Minibinder design against an actinomycete DinB family protein

The target is a DinB family protein from Actinomycetes.

Target sequence: MTIGQAGERDLLEEMVDIQRDQISGILEGLDDDEARRKLVPSLTTPMGLVKHATFVEKVWFHSRVANVSRKELGLPDTVDESFVLDAEDTVESVRAAHLDACTRSREIAAAHELDEEYPWHGKSVTLRFVYVHMIQELARHAGHGDILVEQIQAARTA

Starting binder sequence: GPEMTEAEADRVFEEFRRAARRAVREAEAAGGPTEDELGDIVNQYIDAFERFAKENGYEISSPYYTAMLLRMVALI

In silico complex, binder last:
């Protein structure tokens, strides 16, 4: 194994961790009412984005890489359901669940090599693919969160 | 006929990706598809493109396959 391959893993881990931080940061400084605010016609809210990020961690790392069924993990069937807020959800609880899921994802990934393959709809994907997809997915949603937070902050000063 | 170039493959792939996007949107409009069902839809278009590429002499490289999967999975 060359130094370049060791550098690749470090880069992928750093990049996904940057996005995990950006996702968690969506809720920083928001109260529960602000985090639940519906500012667009879709189910997307600041709190929903972080709940969805937790769901994506569980689908790709906890389920696919660790080979645990989605049913065992208690995951909702649909993407829309992953954005749904429960009455008991708070900024604190949603951030904590996300951080816990990320910690578990790191533990799972540490036991696997970048070239290891996992089934995806009769095809295979590598752990490298999972990292790149996670970076792409989380960066897009962090951007959505940035816009929602901007609107919330503007409403405070209007 | 002549072998498909990578540039031609890219153009054709985008047609398959646009069709996949429409199918995903239709499924969502019809009501609450599971994440697994969306994966199945997207995979059908991946399979179709792979067959078309093979029939037209384009061998999909490992980097191309990865980029193709990233673009298709992003529709979900």
């Amino acid at each position: 194994m060359t130094i370049g391959q060791a550098g690749e893993r470090d880069l992928l881990e750093e990049m996904v961790d940057i996005q995990r931080d950006q996702i968690s940061g969506i809720l920083e400084g928001l109260d529960d009412d602000e985090a639940r605010r519906k500012l667009v016609p879709s189910l997307t809210t600041p709190m929903g984005l972080v709940k969805h990020a937790t769901f994506v961690e569980k689908v790709w790392f906890h389920s696919r890489v660790a080979n645990v069924s989605r049913k065992e993990l208690g995951l909702p069937d649909t993407v829309d359901e992953s954005f749904v807020l429960d009455a008991e959800d708070t900024v604190e609880s949603v951030r904590a669940a996300h951080l816990d899921a990320c910690t578990r994802s790191r533990e799972i990934a540490a036991a696997h090599e970048l070239d290891e393959e996992y089934p995806w709809h009769g095809k295979s994907v590598t752990l490298r693919f999972v990292y790149v997809h996670m970076i792409q997915e989380l960066a897009r949603h962090a951007g959505h969160g940035d816009i929602l937070v901007e609107q919330i902050q503007a409403a405070r000063t209007a | 006929g002549p072998e498909m170039t990578e540039a031609e493959a890219d153009r054709v792939f985008e047609e398959f990706r646009r069709a996949a996007r429409r199918a995903v949107r239709e499924a969502e409009a019809a009501g609450g598809p599971t994440e697994d069902e969306l994966g199945d839809i997207v995979n059908q278009y991946i399979d179709a493109f792979e067959r078309f590429a093979k029939e037209n002499g384009y061998e999909i490289s490992s980097p191309y396959y990865t980029a193709m999967l990233l673009r298709m999975v992003a529709l979900i």

All structures and effects described here are computed predictions, and none has been confirmed by experiment.

1. V42F, in the binder's second helix, is predicted to diminish binding. The valine only grazes target W120, and with phenylalanine the complex cannot be modelled reliably. The ring may be too bulky for this spot. The starting binder remains the working design.

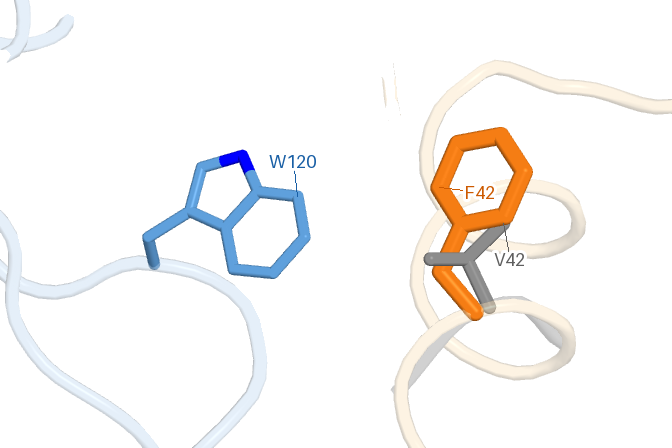
V42F beside target W120, with the old side chain in gray, the new one in orange and target residues in blue. Only one of the repeated predictions is pictured each time, with dashes for its possible hydrogen bonds; only those that persist from model to model count as bonds in the text.

2. T34V/D40G/Y65S/L70A gives weaker predicted binding and is dropped. Originally, binder loop residue T34 rests against target D77, and D40 in helix 2 hydrogen-bonds to target H121. In helix 3, Y65 brushes target K123 and S124, while L70 lies against target F129, V132 and H133. No dependable pose emerges, and the loss cannot be assigned to one replacement.

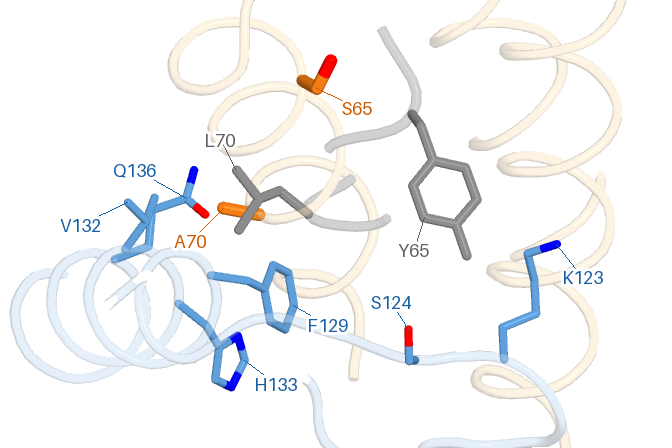
L70A and Y65S with target K123, S124, F129, V132, H133 and Q136.

3. For N43A, in helix 2, the predicted effect is positive. The asparagine sits against target H121 and hydrogen-bonds to its backbone, whereas alanine only skims target W120 and H121. Binder I46 also loses contact with target W120. Lost contacts do not explain a gain, though a smaller side chain may let the helix settle more comfortably. This becomes the working design.

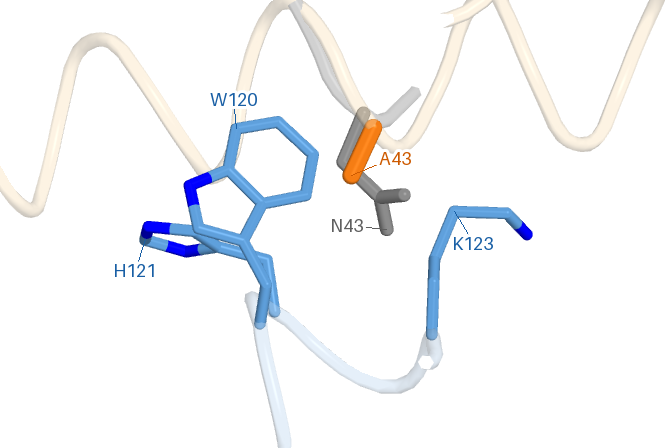
N43A near target W120, H121 and K123.

4. D40S/E50S/Y65H/L70F has a negative predicted effect. In helix 2, the binder gives up D40's hydrogen bonds to target H121 and E50's salt bridge to target K123. In helix 3, H65 loses the tyrosine's contact with that lysine, while F70 touches the same target residues as leucine. Weakening the grip on H121 and K123 is a plausible cause, and the set is discarded.

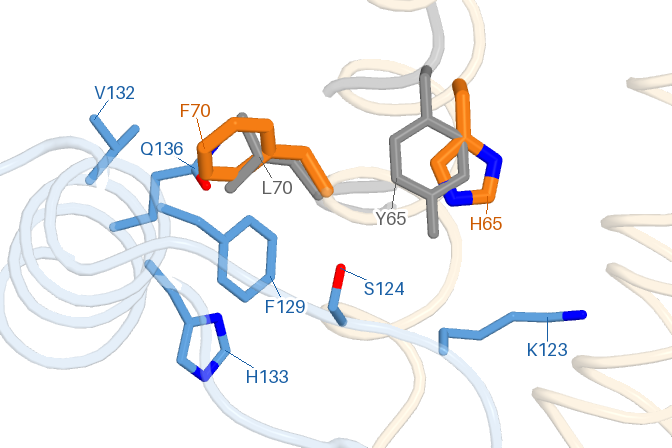
L70F and Y65H with target K123, S124, F129, V132, H133 and Q136.

5. A43L is predicted to diminish binding. Alanine lightly touches target W120 and H121, and leucine leaves the binder without a reliable pose. With both asparagine and leucine faring worse than alanine, this helix 2 position probably has little room. Alanine stays.

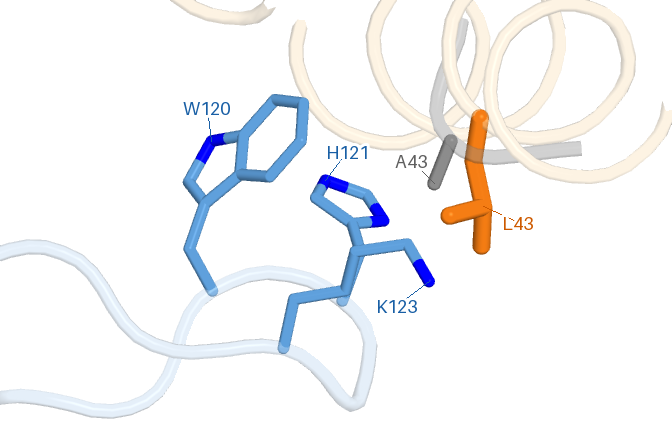
A43L near target W120, H121 and K123.

6. With E35L, at the start of helix 2, predicted binding is much stronger. The glutamate forms a salt bridge with target R70 and touches target V79. Leucine instead nestles against target V59 and R70, keeping the backbone hydrogen bond to target D77, and binder D36 picks up the salt bridge. The binder thus appears to gain hydrophobic contact without giving up the charge pair. L35 joins the working design.

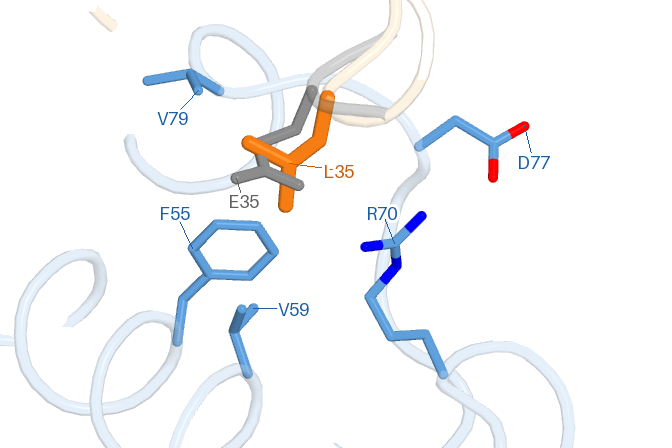
E35L among target F55, V59, R70, D77 and V79.

7. D47Q, in helix 2, leaves predicted binding essentially unchanged. The aspartate's salt bridge to target K123 gives way to a glancing contact, while binder Y65 comes to rest against that lysine. This charge pair seems dispensable, perhaps because binder E50 also pairs with the lysine. The replacement is not kept.

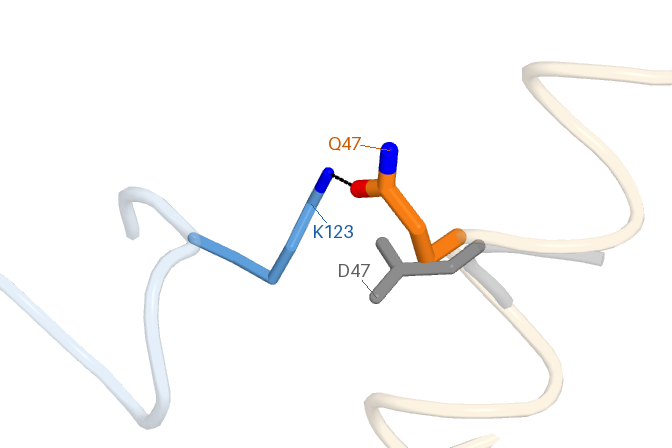
D47Q beside target K123.

8. A74P, near the end of helix 3, is predicted to boost binding. Alanine grazes target Q136, and proline grazes target H133 and E137. The larger change is in the binder's tail, where L75 meets target E137 and I76 contacts target H52, adding a backbone hydrogen bond. Proline restricts the backbone and may help position the chain end. It is carried forward.

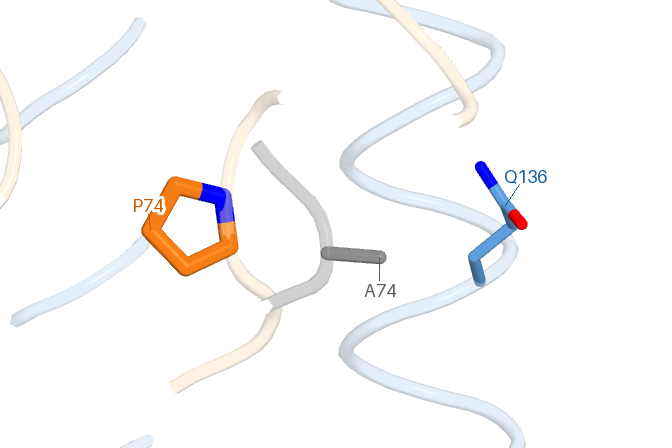
A74P near target Q136.

9. For R25E/G32N/T34S/D47S, the predicted effect is positive. Binder position 25, in helix 1, stays clear of the target. In the loop, N32 makes fuller contact with target T78 than glycine, and S34 stays against target D77. In helix 2, S47 hydrogen-bonds to target K123 in place of the salt bridge. Binder Y65 and P74 gain contacts with target K123 and H133, respectively, but the tail contacts from design 8 disappear. No single replacement can take the credit, and all four enter the working design.

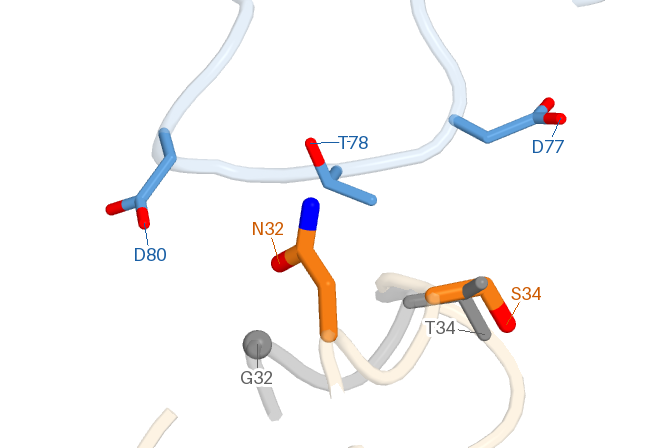
T34S and G32N with target D77, T78 and D80.

10. N32K/S34D/V42A/S47R makes predicted binding much weaker. In the binder's loop, K32 loses target T78, and D34 puts an acid against target D77. In helix 2, A42 cannot reach target W120, which valine now contacts, and R47 trades the hydrogen bond to target K123 for one to the target's H121 backbone. The pose moves, and binder V73 loses target W60. Charge repulsion and lost packing could both contribute, and the set is dropped.

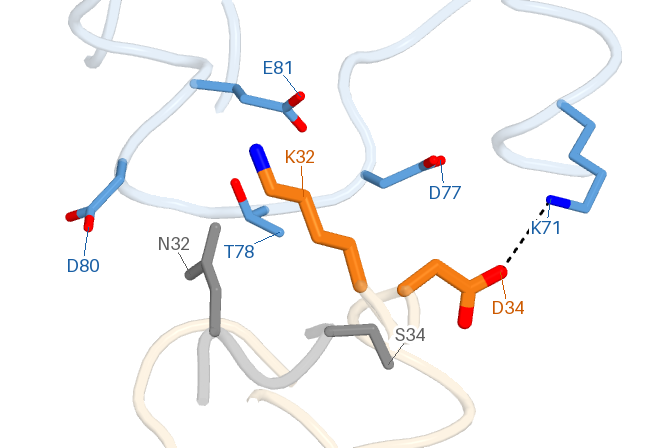
S34D and N32K with target K71, D77, T78, D80 and E81.

11. G39N, in helix 2, is predicted to diminish binding sharply. Glycine just brushes target W120 and H121, while asparagine presses against both. The binder shifts, losing the contacts of L35 with target R70 and Y65 with target K123, along with D40's backbone hydrogen bond to target H121. Glycine probably lets the helix approach closely, and it stays.

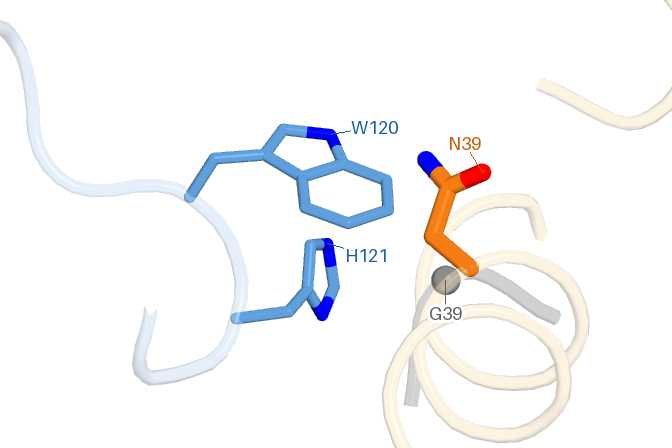
G39N beside target W120 and H121.

12. The predicted effect of reverting with P74A is negative. At this end of helix 3, proline rests on target H133, while alanine only skims target Q136. Binder Y65 also loses target K123. Proline is retained, and since it helps even without the tail contacts of design 8, those cannot be its whole benefit.

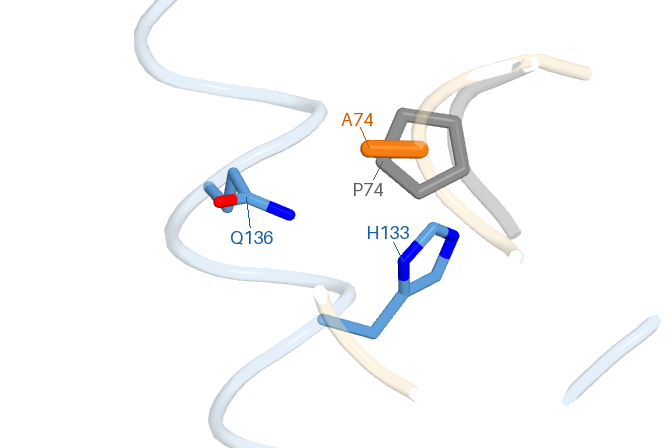
P74A near target H133 and Q136.

13. L69M, in helix 3, makes no real difference to predicted binding. Leucine contacts target W120, V125 and F129, and methionine keeps the two aromatics. Elsewhere, binder N32 and L75 gain contacts while Y65 and P74 lose some. Another sizeable hydrophobic side chain seems to serve equally well, and leucine stays.

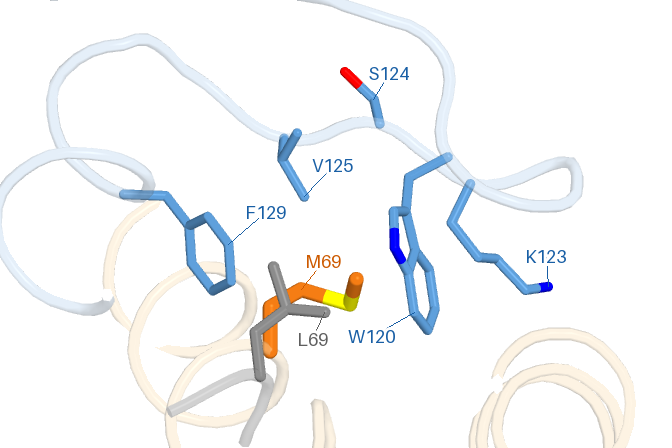
L69M with target W120, K123, S124, V125 and F129.

14. S47Q/Y65E/V73N/I76F has a strongly negative predicted effect. Binder Q47, in helix 2, loses the hydrogen bond to target K123. In helix 3, E65 forms a salt bridge with that lysine but loses tyrosine's hydrogen bond to the target's S124 backbone. Binder V73 sits among target W60, W120, F129 and H133, and asparagine exchanges all of that for a hydrogen bond to target Q136. Terminal F76 reaches target F55, V56, V59 and V79, while binder L35 loses target V59. Putting a polar group at the aromatic cluster is a likely cost, though it is not tested alone. The set is discarded.

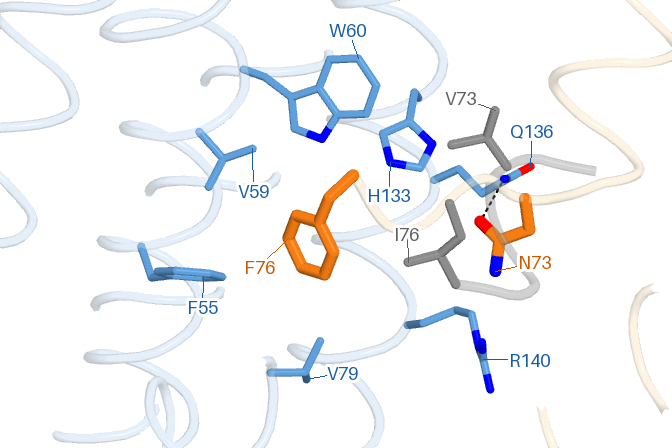
I76F and V73N, with the old binder laid onto the new pose, near target F55, V59, W60, V79, H133, Q136 and R140.

15. For L70A, in helix 3, the predicted effect is neutral. Alanine loses leucine's contacts with target F129, V132 and H133 but keeps the backbone hydrogen bond to target Q136. Well placed as it looks, this side chain apparently contributes little. The working design is unchanged.

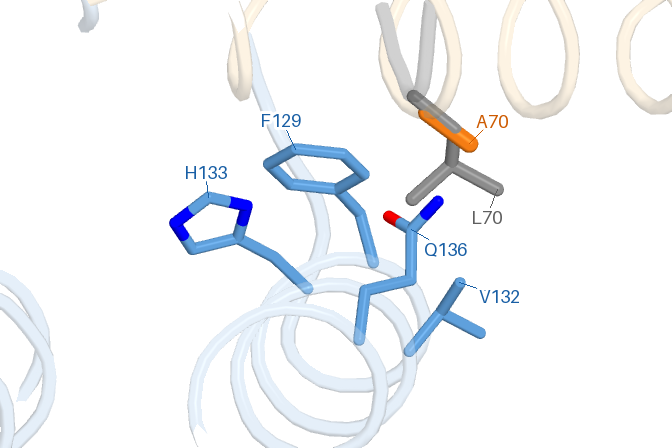
L70A with target F129, V132, H133 and Q136.

16. With L69A, also in helix 3, predicted binding is far weaker. Alanine reaches none of leucine's target partners, W120, V125 and F129, and binder D40 loses its backbone hydrogen bond to target H121. Since methionine is tolerated, the position seems to need hydrophobic bulk. Leucine is kept.

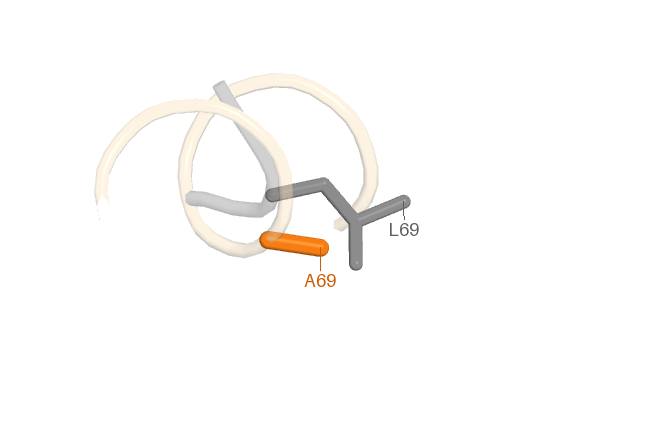
L69A, with the old binder laid onto the new pose and no target residue close enough to be drawn.

17. L35M/D36E/A43R/L70F is predicted to diminish binding greatly, and it yields no trustworthy pose. In helix 2, it alters binder L35 and D36, which engage target V59 and R70, and puts arginine beside target W120 and H121. In helix 3, it enlarges the side chain facing target F129. Crowding at binder position 43 would fit design 5, but that is an inference. The set is dropped.

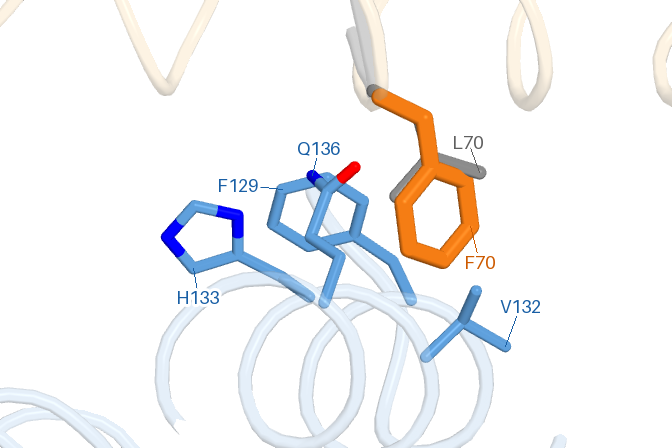
L70F, with the variant laid onto the earlier pose, near target F129, V132, H133 and Q136.

18. For L35D/D40E/E50F/Y65L, the predicted effect is strongly negative, again without a reliable pose. In helix 2, an acid replaces the leucine against target V59, the hydrogen-bonding partner of target H121 grows longer, and the acid paired with target K123 is removed. In helix 3, the tyrosine contacting target K123 and S124 goes too. Their separate costs are unknown, and none is kept.

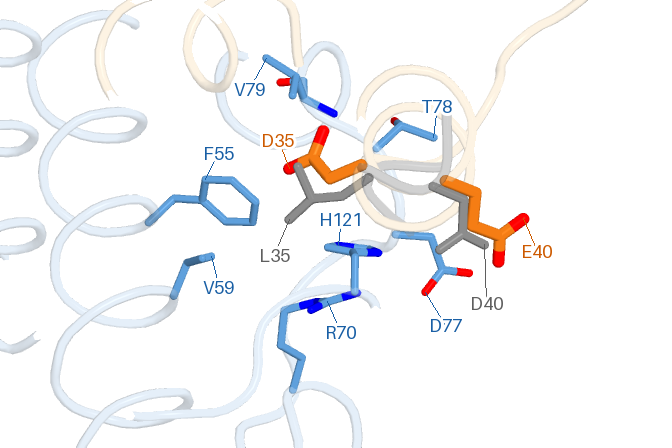
L35D and D40E, with the variant laid onto the earlier pose, near target F55, V59, R70, D77, T78, V79 and H121.

Design 9 is the best overall, carrying R25E/G32N/T34S/E35L/N43A/D47S/A74P. Its interface is confidently modelled, and its predicted binding is much stronger than the starting binder's.

Final binder sequence: GPEMTEAEADRVFEEFRRAARRAVEEAEAAGNPSLDELGDIVAQYISAFERFAKENGYEISSPYYTAMLLRMVPLI

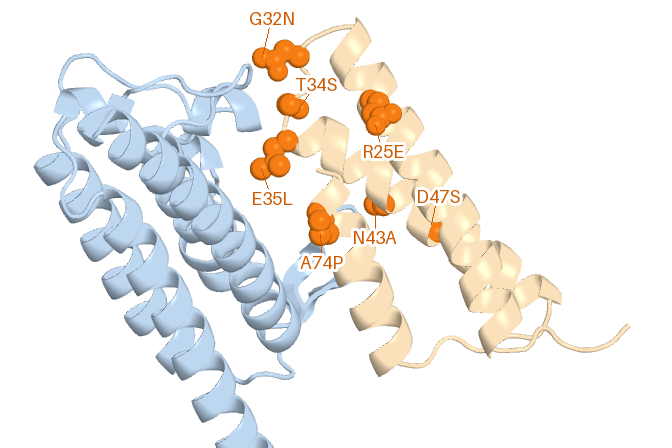
The final complex, with the target in pale blue, the binder in pale orange and side chains that differ from the start as orange spheres.

Against this target, the predictions favor two hydrophobic anchors: leucine at binder position 35 against target V59 and R70, and leucine or methionine at 69 against target W120 and F129. Binder V73 probably supports the second, while L70 can shrink at little cost. Where helix 2 passes target W120 and H121, the predictions favor glycine at 39, valine at 42 and alanine at 43, and proline is preferred at the end of helix 3, at 74.

Around these, the modelled interface pairs binder D36 with target R70, D40 with target H121, and E50 and Y65 with target K123, although none of these binder residues is tested alone. Binder position 47 needs no charge. The changes to avoid are added bulk at 39, 42 or 43, a truncated side chain at 69, a return to an acid at 35 and, less certainly, a polar residue at 73.